The site on the FAD assembly factor SdhE from Alphaproteobacteria posed a mixed chemical problem. Small hydrophobic patches lay among charged side chains, and exposed backbone offered hydrogen bonds where a helix ran into a loop. A nanobody had to cover the nonpolar surface without burying polar groups unpaired.

Target sequence: MNQSLGLTEYYQRFISLHCKLVHNHEFKMDDFRKRLLYKASHRGMKEADRLIGDFALARIGTLSESQLTSFDLLLDESDNDLLKWIMEREEIPGWVDSNLITEIINFNNEQ

Starting nanobody: QVQLQESGGGLVQPGGSLRLSCAASGTTIMSSSMGWYRQAPGKERELVASIQNGDFTIYAESVEGRFTISRDNVKNTLYLQMNSLKPEDTAMYYCRDIDTNSWGQGTQVTVSS

All structures and binding outcomes here were computed, not measured. Numbering is sequential along each chain, not an antibody scheme. Each trial was built on and compared with the reference, meaning the best design up to that point.

## Trial 1: positions 98 and 100

Here I to T at position 98 with T to L at position 100 sharply lowered predicted binding. In CDR3, I98 had rested against target L57, its backbone hydrogen-bonded to target Q111, which binder T100 only grazed. The variant could not be placed reliably. Losing hydrophobic surface at 98 was a plausible but unisolated cause.

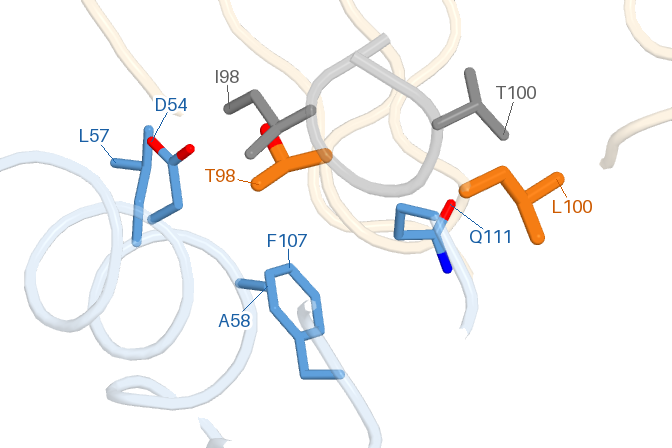
Substitutions to T98 and L100 near target L57 and Q111, with old side chains gray, new ones orange and target residues blue. Each close-up shows one of several predicted models, with close polar atoms joined by dashes; the description keeps to bonds found in a majority of the models.

## Trial 2: position 56

For the variant with F to I at position 56, predicted affinity fell far below the reference. This CDR2 ring had lain against target D30, R33, I60 and G61. Isoleucine gave no dependable pose, suggesting that a smaller, branched side chain could not span that surface.

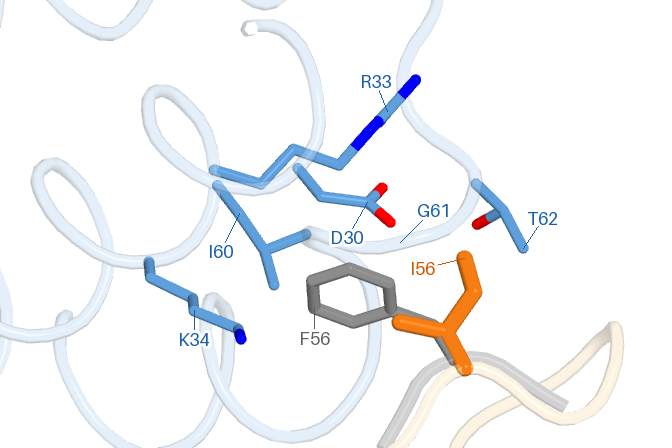
F to I at position 56, overlaid near target D30, R33 and I60.

## Trial 3: positions 53 and 57

N to D at position 53 with T to N at position 57 appeared to impair modelled binding severely. These CDR2 residues had only brushed target T62 and K34, respectively. Such light contacts did not explain why the pose became uncertain.

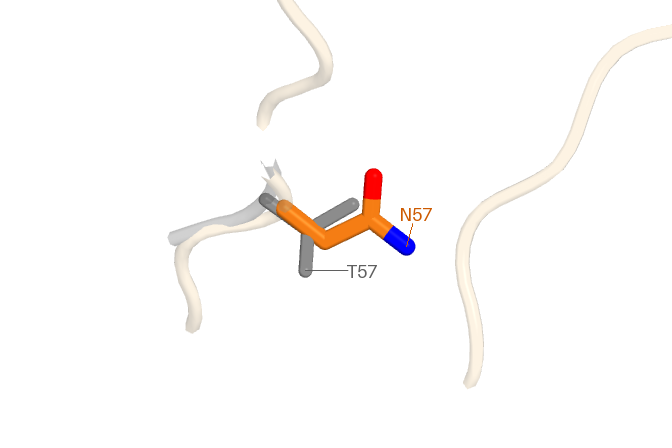
T to N at position 57, overlaid on the reference pose.

## Trial 4: positions 52 and 58

Here Q to L at position 52 with I to M at position 58 greatly lowered predicted binding. In CDR2, Q52 had hydrogen-bonded to the target backbone at A56, L57, I60 and G61, while binder I58 met target L37. Leucine's side chain cannot form those bonds, which may explain the lack of a reliable pose, though methionine could also have contributed.

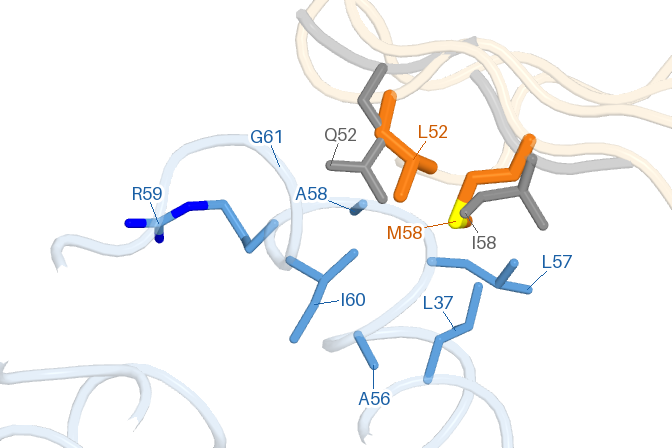
Substitutions to L52 and M58, overlaid near target L37, L57 and G61.

## Trial 5: positions 33 and 99

With S to A at position 33 and D to N at position 99, predicted affinity rose, and this variant became the reference. In CDR1, A33 still touched target A58 but gave up serine's hydrogen bond to its backbone. Binder Q52 lost its bond to target A56 and its packing against L57.

Binder N99, like the aspartate before it, skimmed target A58, F107, E110 and Q111. The contacts did not explain the gain, but removing a negative charge near target E110 may have eased repulsion.

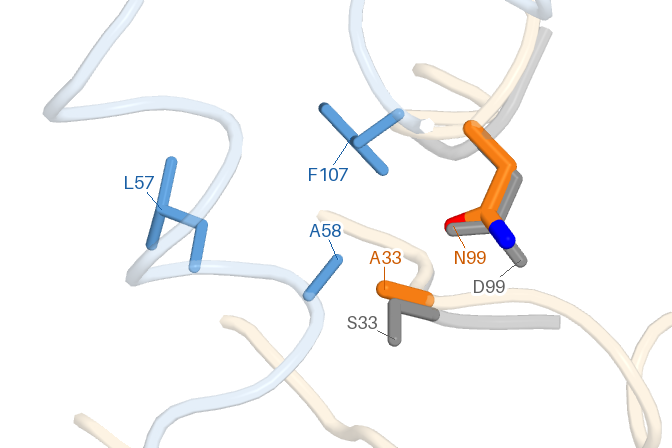
Substitutions to A33 and N99 near target L57, A58 and F107.

## Trial 6: position 99

N to L at position 99 appeared to impair modelled binding badly. Binder N99 had made only glancing contacts, yet leucine left the pose unresolved. The polar amide may have supported the shape of CDR3.

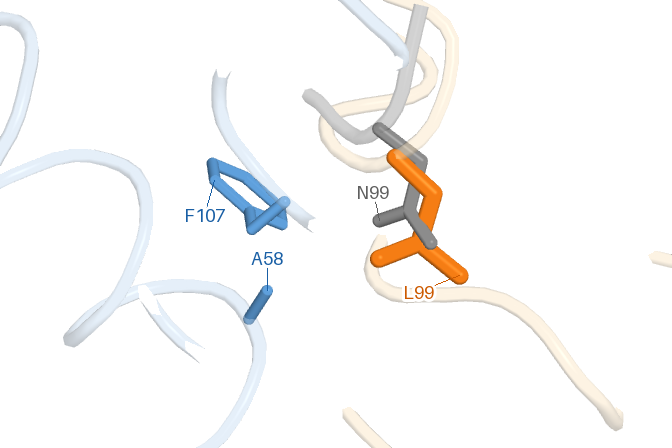
N to L at position 99 near target A58 and F107.

## Trial 7: positions 100 and 101

Here T to P at position 100 with N to H at position 101 steeply lowered predicted binding, leaving no trustworthy pose. Binder N101 had leaned on target Q111, which T100 grazed. Proline may have distorted CDR3, or histidine may have fitted poorly.

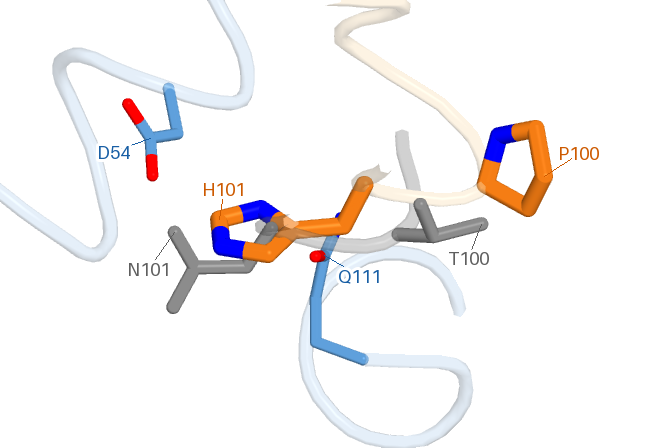
Substitutions to P100 and H101 near target D54 and Q111.

## Trial 8: position 52

For the variant with Q to R at position 52, predicted affinity fell sharply. Binder Q52 had bonded to the backbone of target L57 and G61 and touched I60. Arginine also donates hydrogen bonds, but its length and charge probably suited this spot poorly, and no reliable pose emerged.

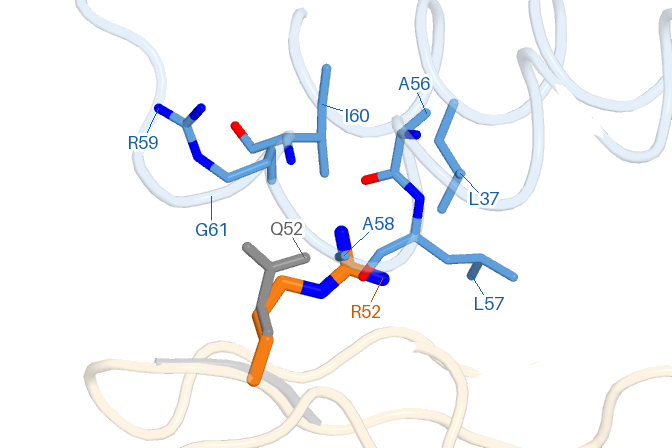
Q to R at position 52, overlaid near target L57, I60 and G61.

## Trial 9: position 33

A to I at position 33 appeared to impair modelled binding severely. Binder A33 had sat against target A58, whereas the variant's placement was uncertain. Since serine and alanine had both fitted, isoleucine was probably too bulky.

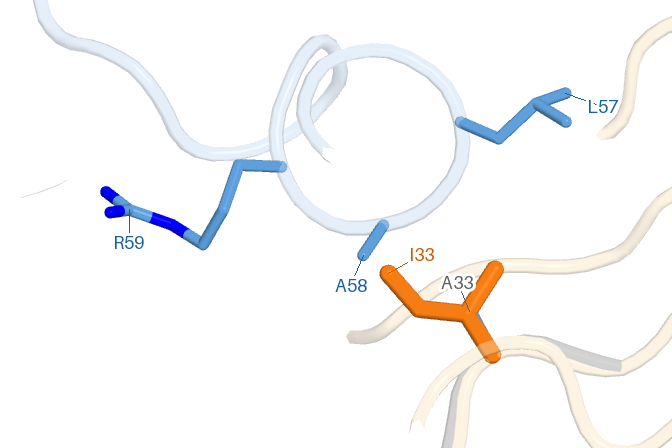
A to I at position 33, overlaid near target A58.

## Trial 10: positions 56 and 96

Here F to T at position 56 with R to Y at position 96 greatly lowered predicted binding. The pair removed both the ring covering target R33 and I60 and the CDR3 salt bridge to target D54. Either loss could have left the pose unresolved.

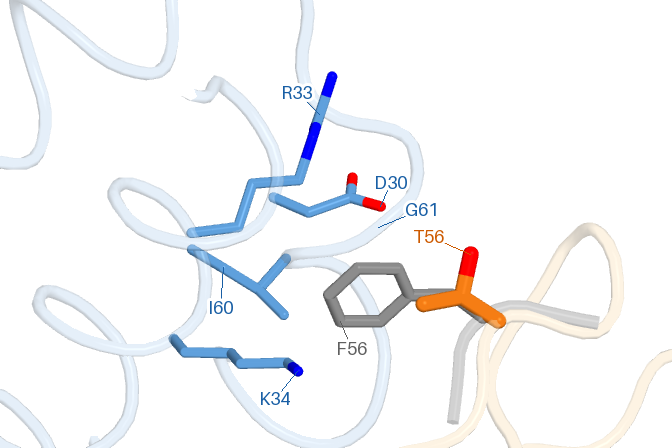
F to T at position 56, overlaid near target R33 and I60.

## Trial 11: position 99

With N to D at position 99, predicted affinity fell far below the reference, and light contacts gave way to an uncertain pose. This reversion left binder A33 as the only change from the start. The gain in trial 5 therefore seemed to require N99, possibly because it was uncharged beside target E110.

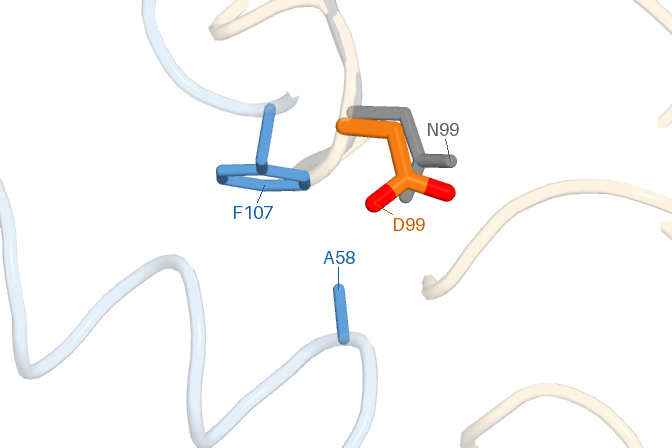
N to D at position 99, overlaid near target A58 and F107.

## Trial 12: position 98

I to M at position 98 appeared to impair modelled binding heavily. Methionine kept the position hydrophobic but yielded no dependable pose. Isoleucine's branched shape may have mattered for fitting target L57 and for holding the binder backbone toward target Q111.

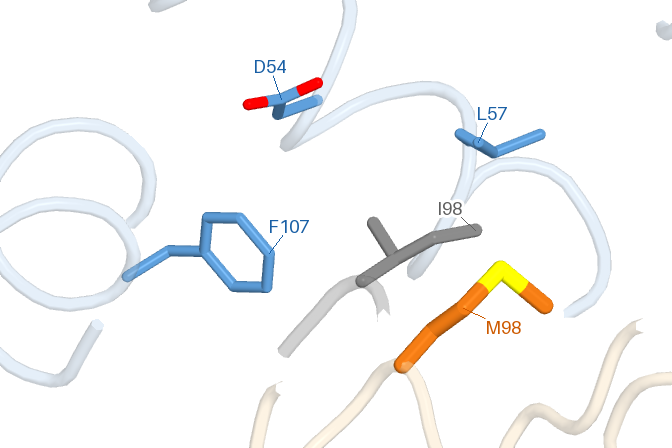
I to M at position 98 near target D54, L57 and F107.

## Trial 13: positions 56 and 98

Here F to M at position 56 with I to L at position 98 sharply lowered predicted binding. The original residues had covered the patches around target I60 and L57, respectively. The variant could not be placed reliably, again suggesting that hydrophobicity without matching shape was insufficient.

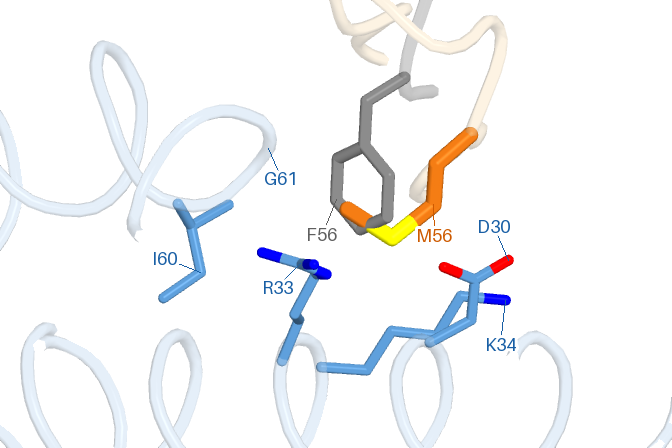
F to M at position 56 near target R33, I60 and G61.

## Trial 14: positions 57 and 58

For the variant with T to L at position 57 and I to K at position 58, predicted affinity fell steeply and the pose became doubtful. Binder I58 had contacted target K34 and L37, while T57 only brushed K34. A second lysine there may have been repelled, though its effect was not isolated.

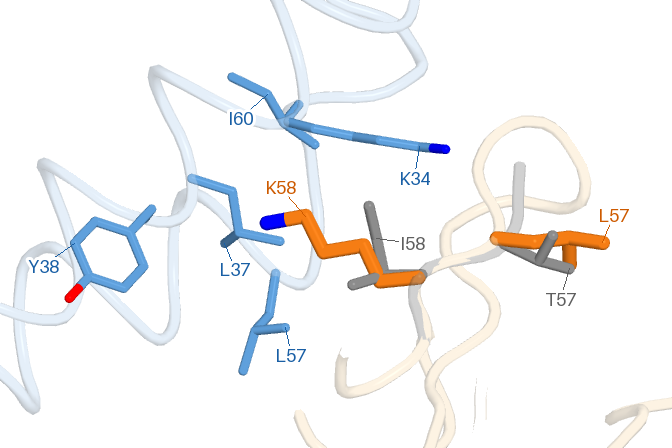
Substitutions to binder L57 and K58, overlaid near target K34 and L37.

## Trial 15: positions 54 and 100

G to N at position 54 with T to R at position 100 appeared to improve modelled binding, and both entered the reference. In CDR2, G54 had made no consistent contact, whereas N54 hydrogen-bonded to the backbone of target G61 and lay against T62. Binder Q52 also regained its bond to target A56 and its contact with A58.

Binder R100, like threonine, only grazed target Q111. The contacts thus pointed toward N54, but neither substitution was tried alone.

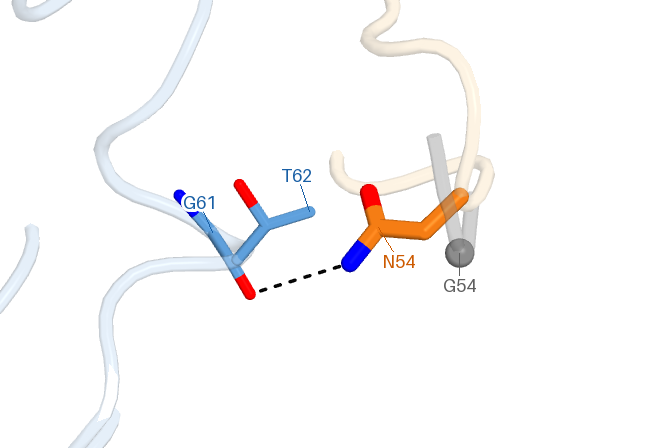
G to N at position 54 near target G61 and T62.

## Trial 16: positions 54 and 98

Here N to T at position 54 with I to M at position 98 greatly lowered predicted binding, leaving no reliable pose. The pair replaced the amide bonded to target G61 and the isoleucine against target D54 and L57. Methionine alone had been damaging in trial 12, so threonine's effect remained unclear.

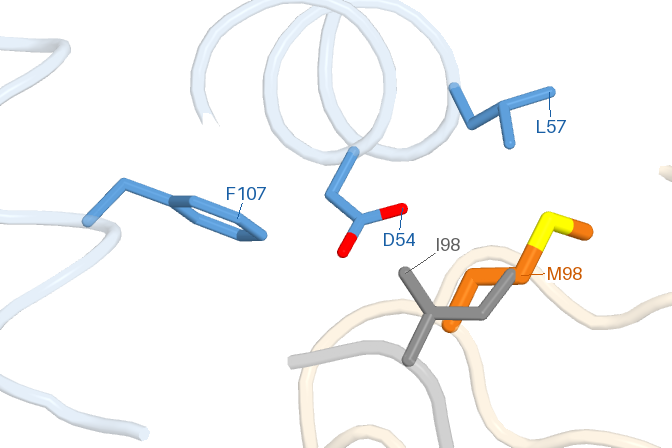
I to M at position 98 beside target D54 and L57.

## Trial 17: positions 53 and 99

With N to I at position 53 and N to S at position 99, predicted affinity fell. Binder I53 still skimmed target T62. Binder N99 had by now settled against target F107, which the shorter serine scarcely reached, and Q52 lost its bond to target A56. Either loosened contact may have contributed.

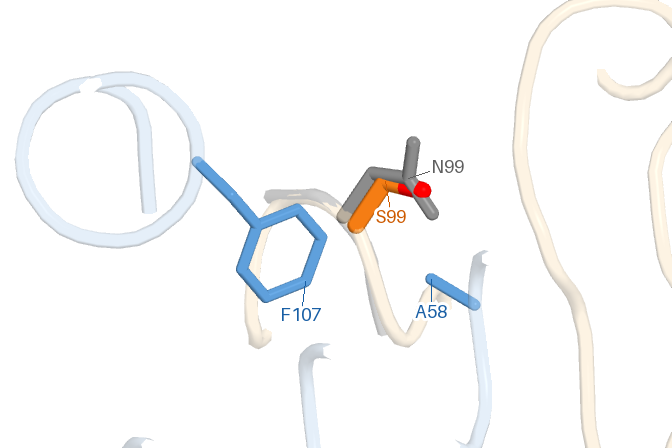
N to S at position 99 near target A58 and F107.

## Trial 18: position 58

I to Y at position 58 appeared to improve modelled binding, and the variant became the reference. Isoleucine had contacted only target L37 in the preceding reference, while tyrosine reached K34 as well. Its broad ring probably covered the nonpolar stem of that lysine along with the leucine.

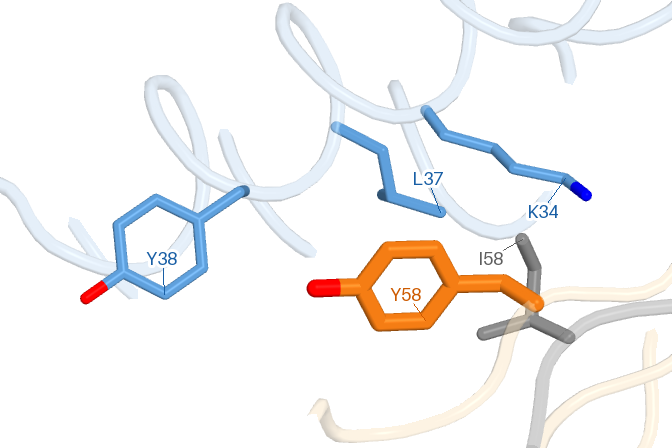
I to Y at position 58 near target K34, L37 and Y38.

## Trial 19: positions 58 and 101

Here Y to F at position 58 with N to T at position 101 sharply lowered predicted binding. Binder F58 kept the contacts with target K34 and L37, but T101 no longer met target Q111 consistently. That suggested a cost at position 101, although losing the tyrosine hydroxyl could also have mattered.

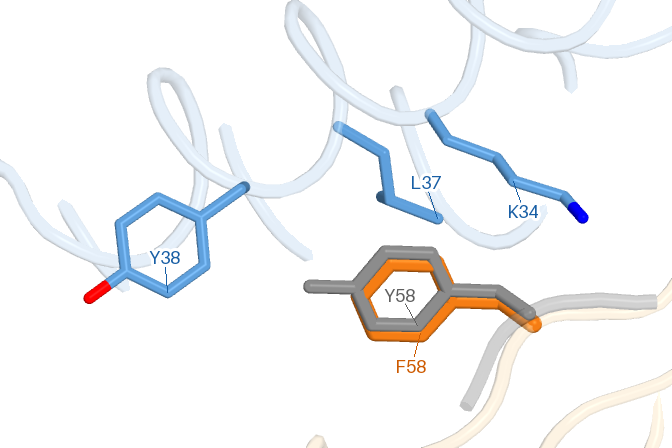
Y to F at position 58 near target K34, L37 and Y38.

## The final design and the target's preferences

The best design came from trial 18 and was predicted to bind far better than the start. It carried the new residues A33, N54, Y58, N99 and R100.

Final sequence: QVQLQESGGGLVQPGGSLRLSCAASGTTIMSSAMGWYRQAPGKERELVASIQNNDFTYYAESVEGRFTISRDNVKNTLYLQMNSLKPEDTAMYYCRDINRNSWGQGTQVTVSS

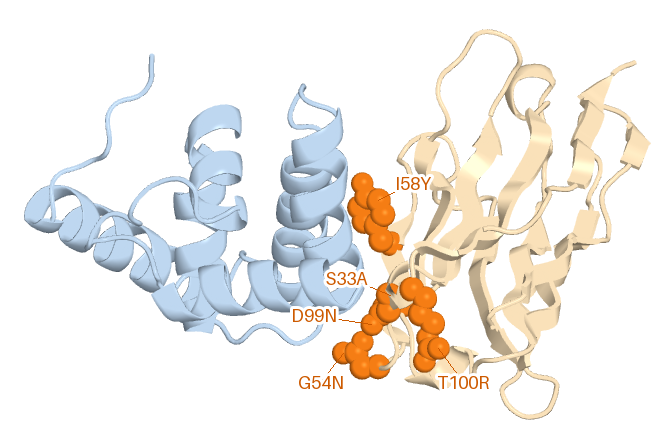
The final complex, with the target pale blue, the binder pale orange and substituted side chains as orange spheres.

In CDR2, the predictions favored neutral amides facing exposed backbone: Q52 along target A56, L57 and G61, and probably N54 at target G61. They also favored aromatic rings, with F56 over target R33, K34, I60 and G61, and Y58 over target K34 and L37. Binder position 33 was best kept small against target A58.

In CDR3, the favored design paired R96 with target D54, fitted I98 against target L57, and kept N99 near target F107 and N101 against target Q111. Its framework E44 formed a salt bridge with target K46, which no trial probed.

The predictions disfavored bulk at binder position 33, arginine at 52, loss of the ring at 56, and aspartate or leucine at 99. Even a conservative hydrophobic exchange at 98 was costly in the models, so side-chain shape appeared to matter alongside chemical class.